Tuning a minibinder against an Acb2/Tad1 hairpin domain protein

The starting design was a 77-residue minibinder that laid two helices and their connecting loop against an Acb2/Tad1 hairpin domain-containing protein. All structures here were modeled, and every effect on binding is a prediction drawn from them, not a measurement.

Target sequence, possibly one domain of the protein: MQFPVFNTEMRIPEMTYHDPNSSADIEHRFAFHPATTEEKRAEHGSVRAACKELAHKFDRDLPPGREKSLAVTKLEEAMFWGNAAIARARD

Starting binder: SKELEEEMLAQALTLIRSSAKAGYTREEAEKLASKIRQAFEKLFPKDTVEEMMEKVEKTAERALKEAAEAAAKKKKQ

Predicted structure:
Amino acid sequence: MQFPVFNTEMRIPEMTYHDPNSSADIEHRFAFHPATTEEKRAEHGSVRAACKELAHKFDRDLPPGREKSLAVTKLEEAMFWGNAAIARARD
Amino acid sequence: SKELEEEMLAQALTLIRSSAKAGYTREEAEKLASKIRQAFEKLFPKDTVEEMMEKVEKTAERALKEAAEAAAKKKKQ
């Protein structure tokens, strides 16, 4: 049995780049925050939850830098448009 | 509804702040604000949109200033 054998299947160990500060930042940017009041909204949760989970994946899997920041920001924009689309369809 | 207004406004403000920190130029921030206005116009009465956009534009200006100050400070170190 060789210790490197299971590394051969992957070639490179999996790396993550998130930390408690970056994780908290993602939670804030993708949270529901009306003013100073914290509130749960089941109706908007599925788009927000999906985008938040993907944002955490980006935070874990992407190296720090401008491209990561842009990717997360564009995802945040997609969440805004998704929620706008849902709101428009209900009117 | 007031709840929808508050939710959409909060998302827009957070997005504007995130964009400034991500390095959007003033031109890019203005384009984003314009798109946000278009979304609000489809959802809310004109007077409500103007109130919301006043807050978005103030937030964009503040965020762009803060990003510029942070960049200048980093360059001097």
């Amino acid at each position: 049995m060789q210790f490197p054998v299971f590394n051969t299947e992957m070639r490179i160990p999996e790396m993550t780049y998130h930390d408690p500060n970056s994780s908290a930042d993602i939670e804030h940017r993708f949270a529901f925050h009306p003013a100073t009041t914290e509130e749960k909204r089941a109706e908007h949760g599925s788009v927000r939850a999906a985008c938040k989970e993907l944002a955490h994946k980006f935070d874990r899997d992407l190296p720090p830098g401008r491209e990561k920041s842009l990717a997360v920001t564009k995802l945040e924009e997609a969440m805004f448009w998704g929620n706008a689309a849902i709101a428009r369809a209900r009117d | 509804s007031k709840e929808l207004e508050e939710e959409m406004l909060a998302q827009a403000l957070t997005l504007i702040r995130s964009s400034a920190k991500a390095g959007y130029t003033r031109e890019e921030a203005e384009k984003l604000a314009s798109k946000i206005r278009q979304a609000f116009e489809k959802l809310f009465p004109k007077d409500t949109v103007e109130e919301m956009m006043e807050k978005v534009e103030k937030t964009a200006e503040r965020a762009l200033k803060e990003a510029a100050e942070a960049a200048a400070k980093k360059k001097k170190q």

The binder's first helix ran along the target from A87 to S69, also reaching R29 and H33. Its loop sat by the target's L70 and K74, and its second helix covered F80, W81 and R88. Each candidate was made from the best design so far, called the parent.

The first change was T14S, where the binder's first helix rested on the target's R29. Put simply, it was predicted to make the binder stick more tightly, and it was kept. S14 hydrogen-bonded to the target's E76, perhaps because losing the methyl group let the hydroxyl turn toward the acid.

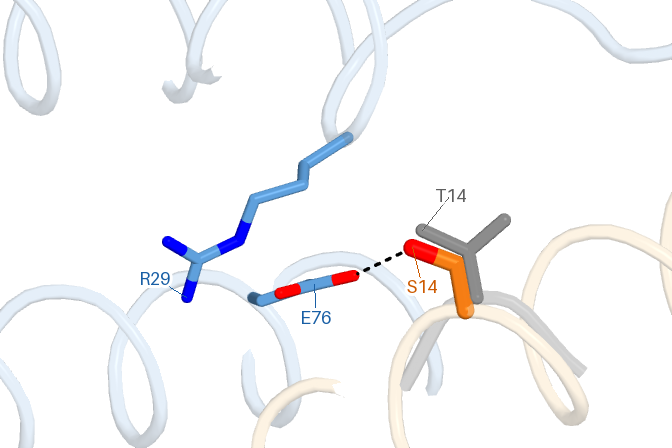
T14S beside the target's R29 and E76, with the old side chain gray, the new one orange and target residues blue. Dashes in these pictures mark polar contacts in a single prediction; the description keeps to bonds found in a majority of the models.

Next came A12F and Y24W. In the first helix, A12 grazed the target's F80, while the loop's Y24 lay on L70 and T73 and hydrogen-bonded to K74. This candidate was expected to bind far less tightly than the parent. It had no reliable modeled placement, so crowding by either larger ring is only a guess.

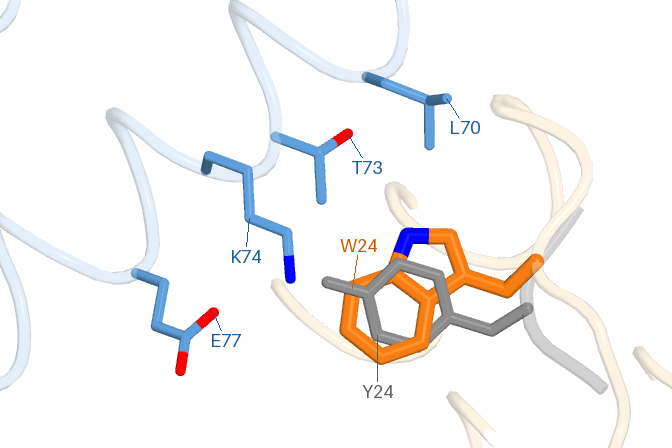
Y24W with the target's L70, T73, K74 and E77.

E7D shortened a first-helix acid that leaned on the target's F32. The predicted result was a binder on par with the parent, and the change was not kept. D7 added hydrogen bonds to the target's H33 backbone and a salt bridge with R48. The cost of shedding water may have offset these gains.

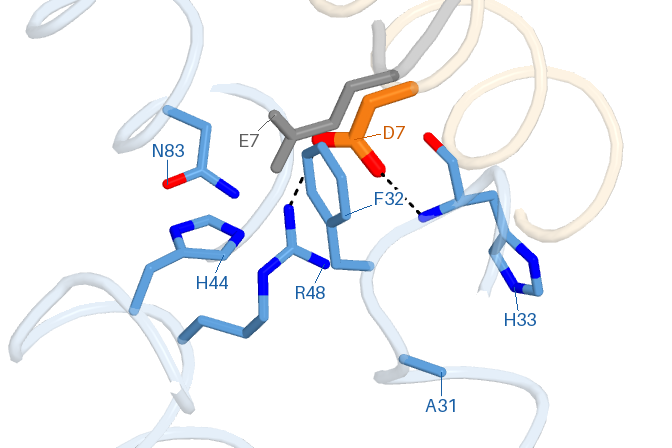
E7D with the target's F32, H33, R48 and nearby residues.

S18N was paired with K42V. The first helix's S18 hydrogen-bonded to the target's R29 and E76, and the second helix's K42 lay against the like-charged R88. The prediction was sharply reduced binding. V42 still touched R88 without the repulsion, but N18 lost the bond to R29, suggesting that serine fitted that polar spot better.

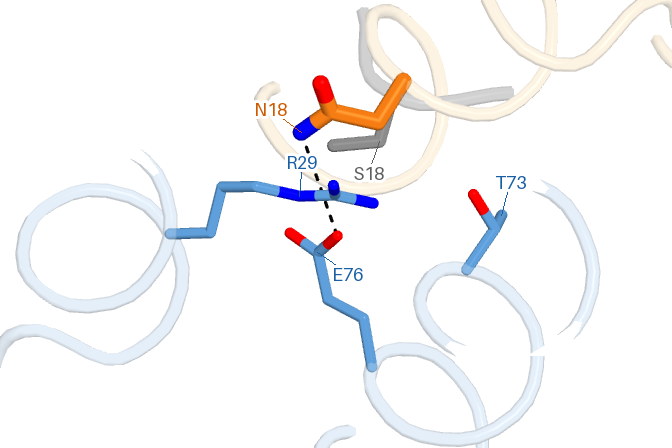
S18N with the target's R29, T73 and E76.

E7S and K42G trimmed the binder side chains facing the target's F32 and R88. Together they made the binder stick more tightly in the prediction, and both were carried forward. S7 only brushed H33, and G42 hardly reached R88. Relief of charge repulsion at R88 is a plausible reason, though neither change was tested alone.

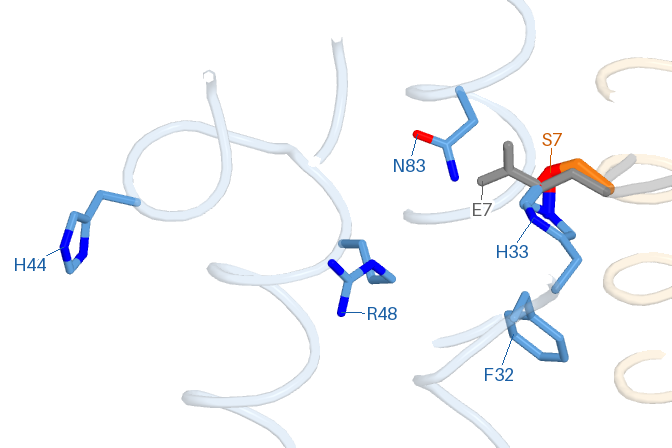
E7S with the target's F32, H33, H44, R48 and N83.

L4Y replaced a leucine near the start of the first helix that touched the target's A87. Taken alone, it gave a candidate expected to bind more tightly, which became the parent. Y4 kept A87, reached P34 and H44, and hydrogen-bonded to H44, while the binder's S7 and M8 settled against F32. The ring probably filled space that leucine could not, with its hydroxyl as an anchor.

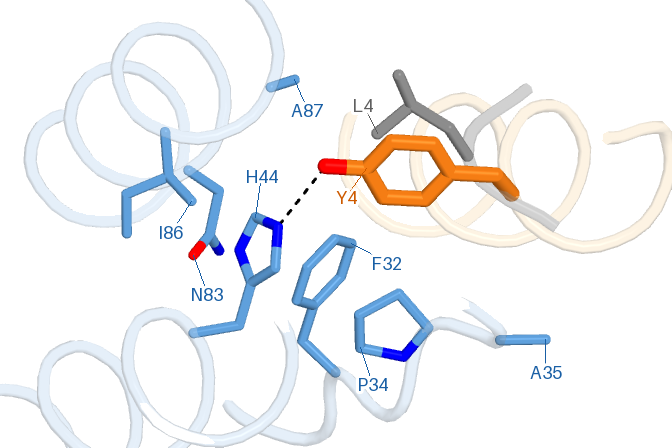
L4Y with the target's P34, H44, A87 and surrounding residues.

M8V and L15M both altered the first helix. M8 lay against the target's F32, F80, N83 and A84, and L15 against E76, E77 and F80, with a backbone hydrogen bond to E76. The modeled result was a much poorer binder with no dependable placement. Valine is shorter and less suited to helices, and methionine is floppier than leucine, so either could have loosened the packing around F80.

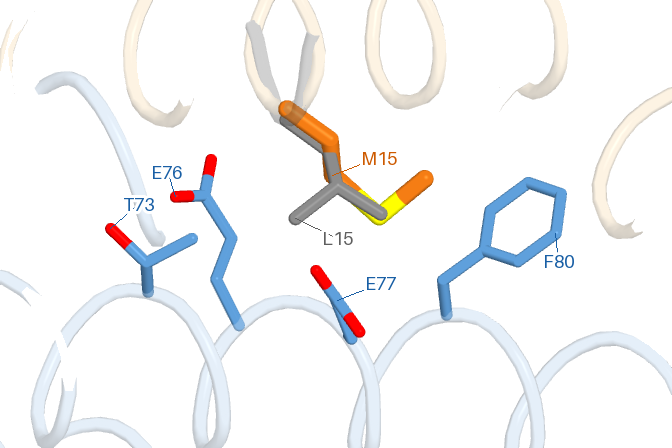
L15M with the target's T73, E76, E77 and F80.

Y24E came with K35R. The loop tyrosine touched the target's L70 and hydrogen-bonded to K74, and the second-helix lysine rested on W81. The pair was predicted to enhance binding, and both stayed. E24 kept L70 and formed a salt bridge with K74, while R35 formed one with E77 despite sitting near K74. Matching those target charges probably outweighed the loss of the binder's L15 backbone bond to E76.

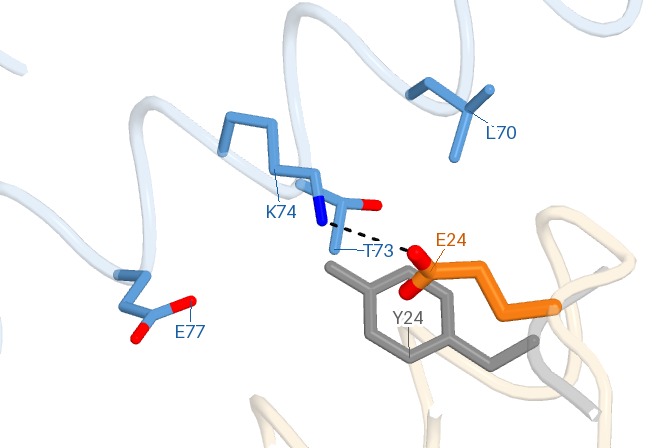
Y24E with the target's L70, T73, K74 and E77.

G23A and E24R changed the loop, where G23's backbone bonded to the target's R66 and E24 paired with K74. In the prediction, they made the binder stick far less tightly. A23 kept the backbone bond, but R24 found no lasting partner, and the binder's Y4 slipped off F32 and P34. A positive charge facing K74 is a likely cause, though alanine may also have strained the loop.

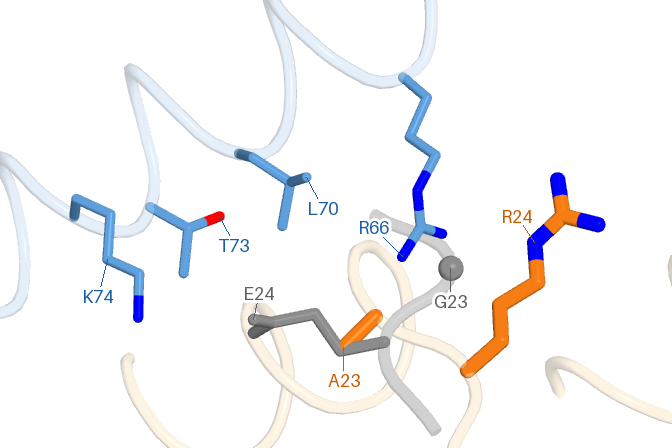
E24R and G23A with the target's R66, L70, T73 and K74.

L15E and F40Y changed a residue on each binder helix. Both had touched the target's F80, and L15 also lay across E76 and E77. This candidate was expected to bind much more weakly than the parent, and its position on the target was uncertain. Glutamate may have been repelled by the two acids, or tyrosine's hydroxyl may have been awkward to bury.

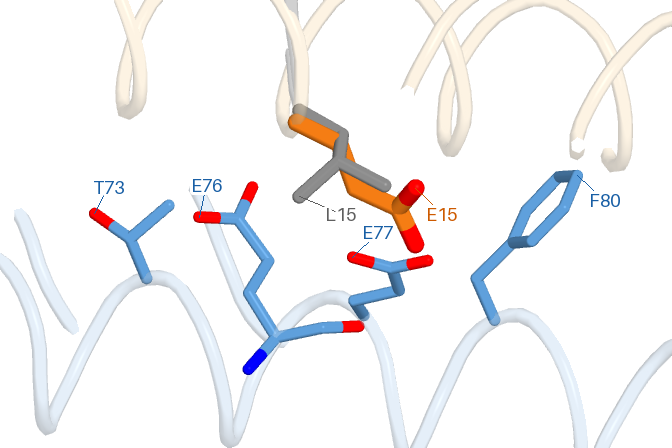
L15E, laid onto the earlier design's pose, with the target's T73, E76, E77 and F80.

Q11L was combined with E24H. The first helix's Q11 sat against the target's F32 and F80 and hydrogen-bonded to N83, while E24 paired with K74. The result was a far poorer predicted binder. L11 touched H33 and N83 without a hydrogen bond, and H24 only skimmed L70 and K74. Either lost polar link could have mattered.

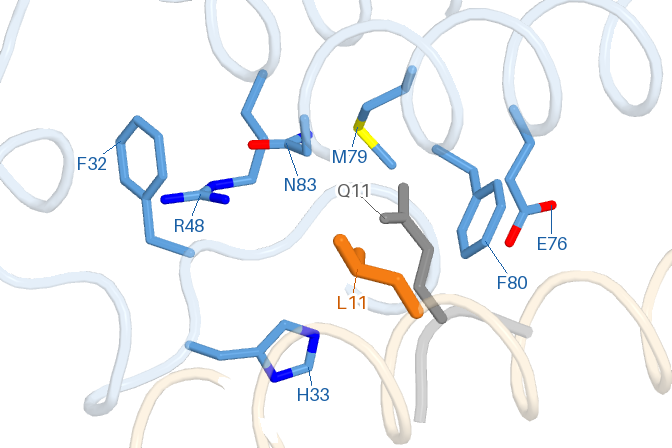
Q11L with the target's F32, H33, F80, N83 and neighbors.

S18G and L32F followed. S18 bonded to the target's R29 and E76 and touched T73, while L32, in the second helix, scarcely reached E77. Computed binding fell steeply. F32 on the binder did meet E77, but G18 made no hydrogen bonds, and the binder's I36 left F80. Losing the hydroxyl seems a likely cost, and glycine also tends to weaken helices.

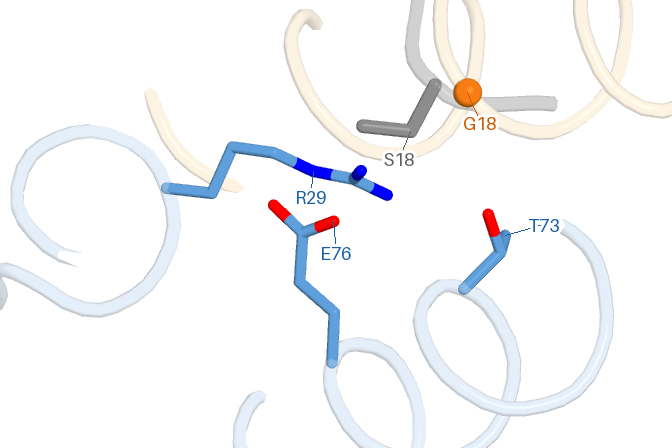
S18G with the target's R29, T73 and E76.

S7R and A22E put charges toward opposite ends of the first helix, where S7 touched the target's F32 and P34, and A22 touched S69 and L70. The binder was predicted to stick much less tightly. R7 formed a salt bridge with the target's E39, and E22 bonded to T73 and, through its backbone, R66. However, the binder's Y4 lost F32, P34 and its bond to H44, so the new links may have come at the expense of a better fit.

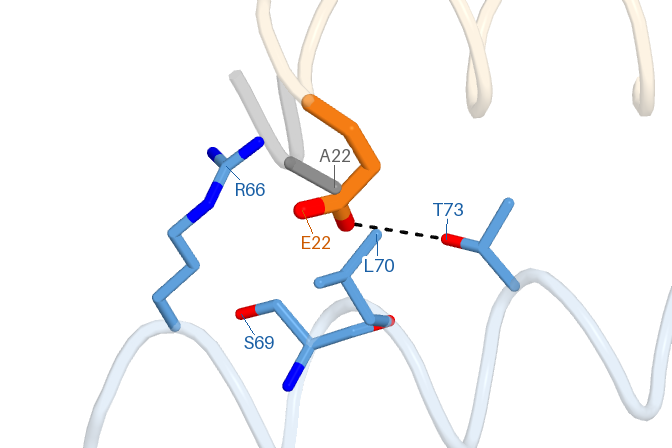
A22E with the target's R66, S69, L70 and T73.

Y4W and S18A removed the binder hydroxyls that bonded to the target's H44 and to R29 and E76, respectively. This candidate was expected to bind less tightly than the parent. W4 kept A87 but left F32, P34 and H44 for T36, N83 and I86, and A18 retained only T73. Nonpolar contact apparently did not replace the lost hydrogen bonds.

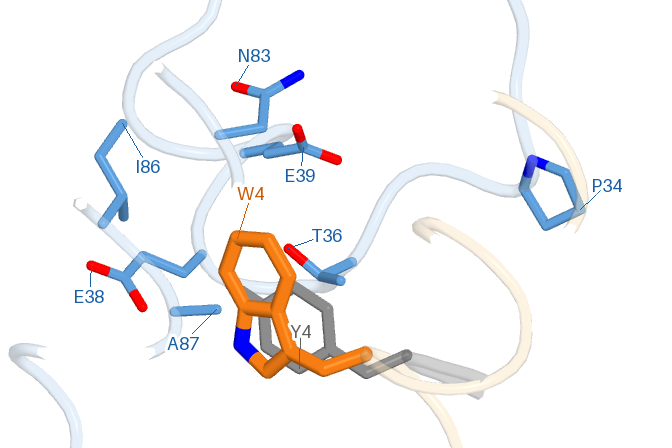
Y4W with the target's P34, T36, N83, I86, A87 and neighbors.

Q11L returned with L15N, altering the binder's bond to the target's N83 and its packing across E76, E77 and F80. The modeled outcome was a much poorer binder. L11 again made no hydrogen bond, and N15 bonded to the backbone of T73 but let go of F80. With both residues off that ring, the center of the interface probably suffered.

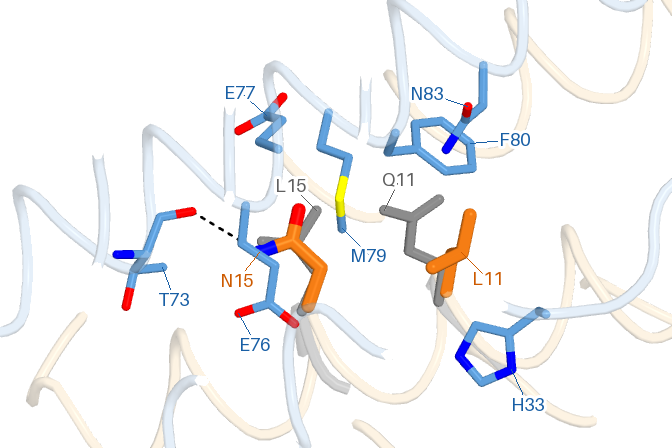
Q11L and L15N with the target's T73, E76, E77, F80, N83 and neighbors.

Q11M was paired with L43E. Q11 bonded to the target's N83, and the second helix's L43 covered A84, A87 and R88. The prediction was greatly reduced binding. M11 touched H33 and N83 without bonding, and the binder's Y4 lost its bond to H44. E43 gained a salt bridge with R88 but left both alanines, probably a poor trade on a nonpolar patch.

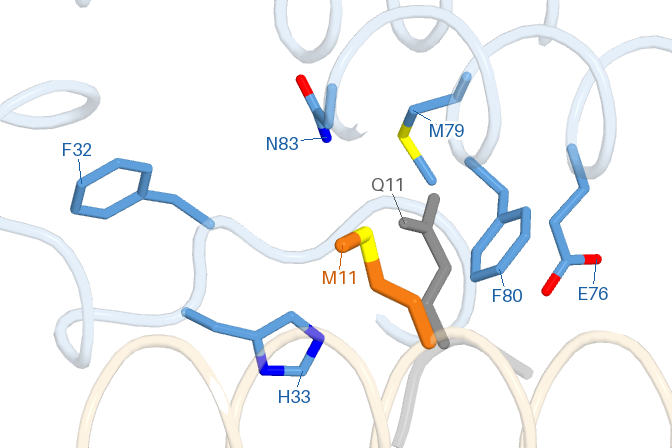
Q11M with the target's F32, H33, F80, N83 and neighbors.

Q11W placed a large ring where the binder's glutamine met the target's F32, F80 and N83. Put simply, it was predicted to make the binder stick far less tightly. W11 bonded to the target's A31 backbone and touched H33, H44 and N83, but lost the N83 hydrogen bond, while the binder's Y4 and S7 came off F32. As with leucine and methionine, glutamine's combination of size and polar tip seems to have been missed.

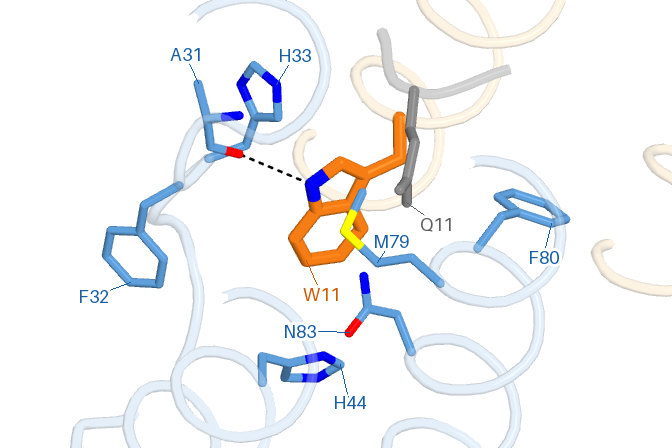
Q11W with the target's A31, F32, H33, H44, N83 and neighbors.

The best design overall carried L4Y, E7S, T14S, Y24E, K35R and K42G. Its interface was modeled with confidence, and its predicted binding was far better than the starting design's.

Final binder: SKEYEESMLAQALSLIRSSAKAGETREEAEKLASRIRQAFEGLFPKDTVEEMMEKVEKTAERALKEAAEAAAKKKKQ

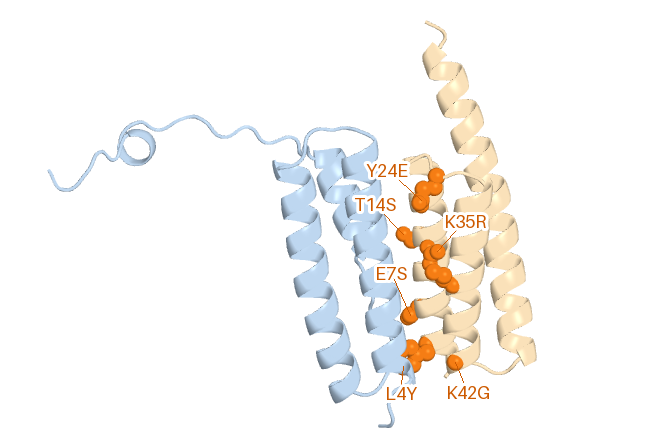
The final complex, with the target pale blue, the binder pale orange and side chains that differ from the start as orange spheres.

For this target, the predictions favor a nonpolar center held by well-placed polar groups. The binder's M8, L15, I36, A39 and F40 gather around the target's F80, with L43 covering A84 and A87. Single changes give the clearest support to tyrosine at binder position 4, reaching H44, glutamine at 11, bonding to N83, and serine at 14, bonding to E76.

Paired changes suggest, less firmly, serine at binder position 18 for the target's R29 and E76, an acid at 24 for K74, arginine at 35 for E77, and small residues at 7 and 42. The predictions argue against a positive charge facing K74, polar replacements for the binder's L15 or L43, and new contacts that pull its Y4 away from the target's F32, P34 and H44.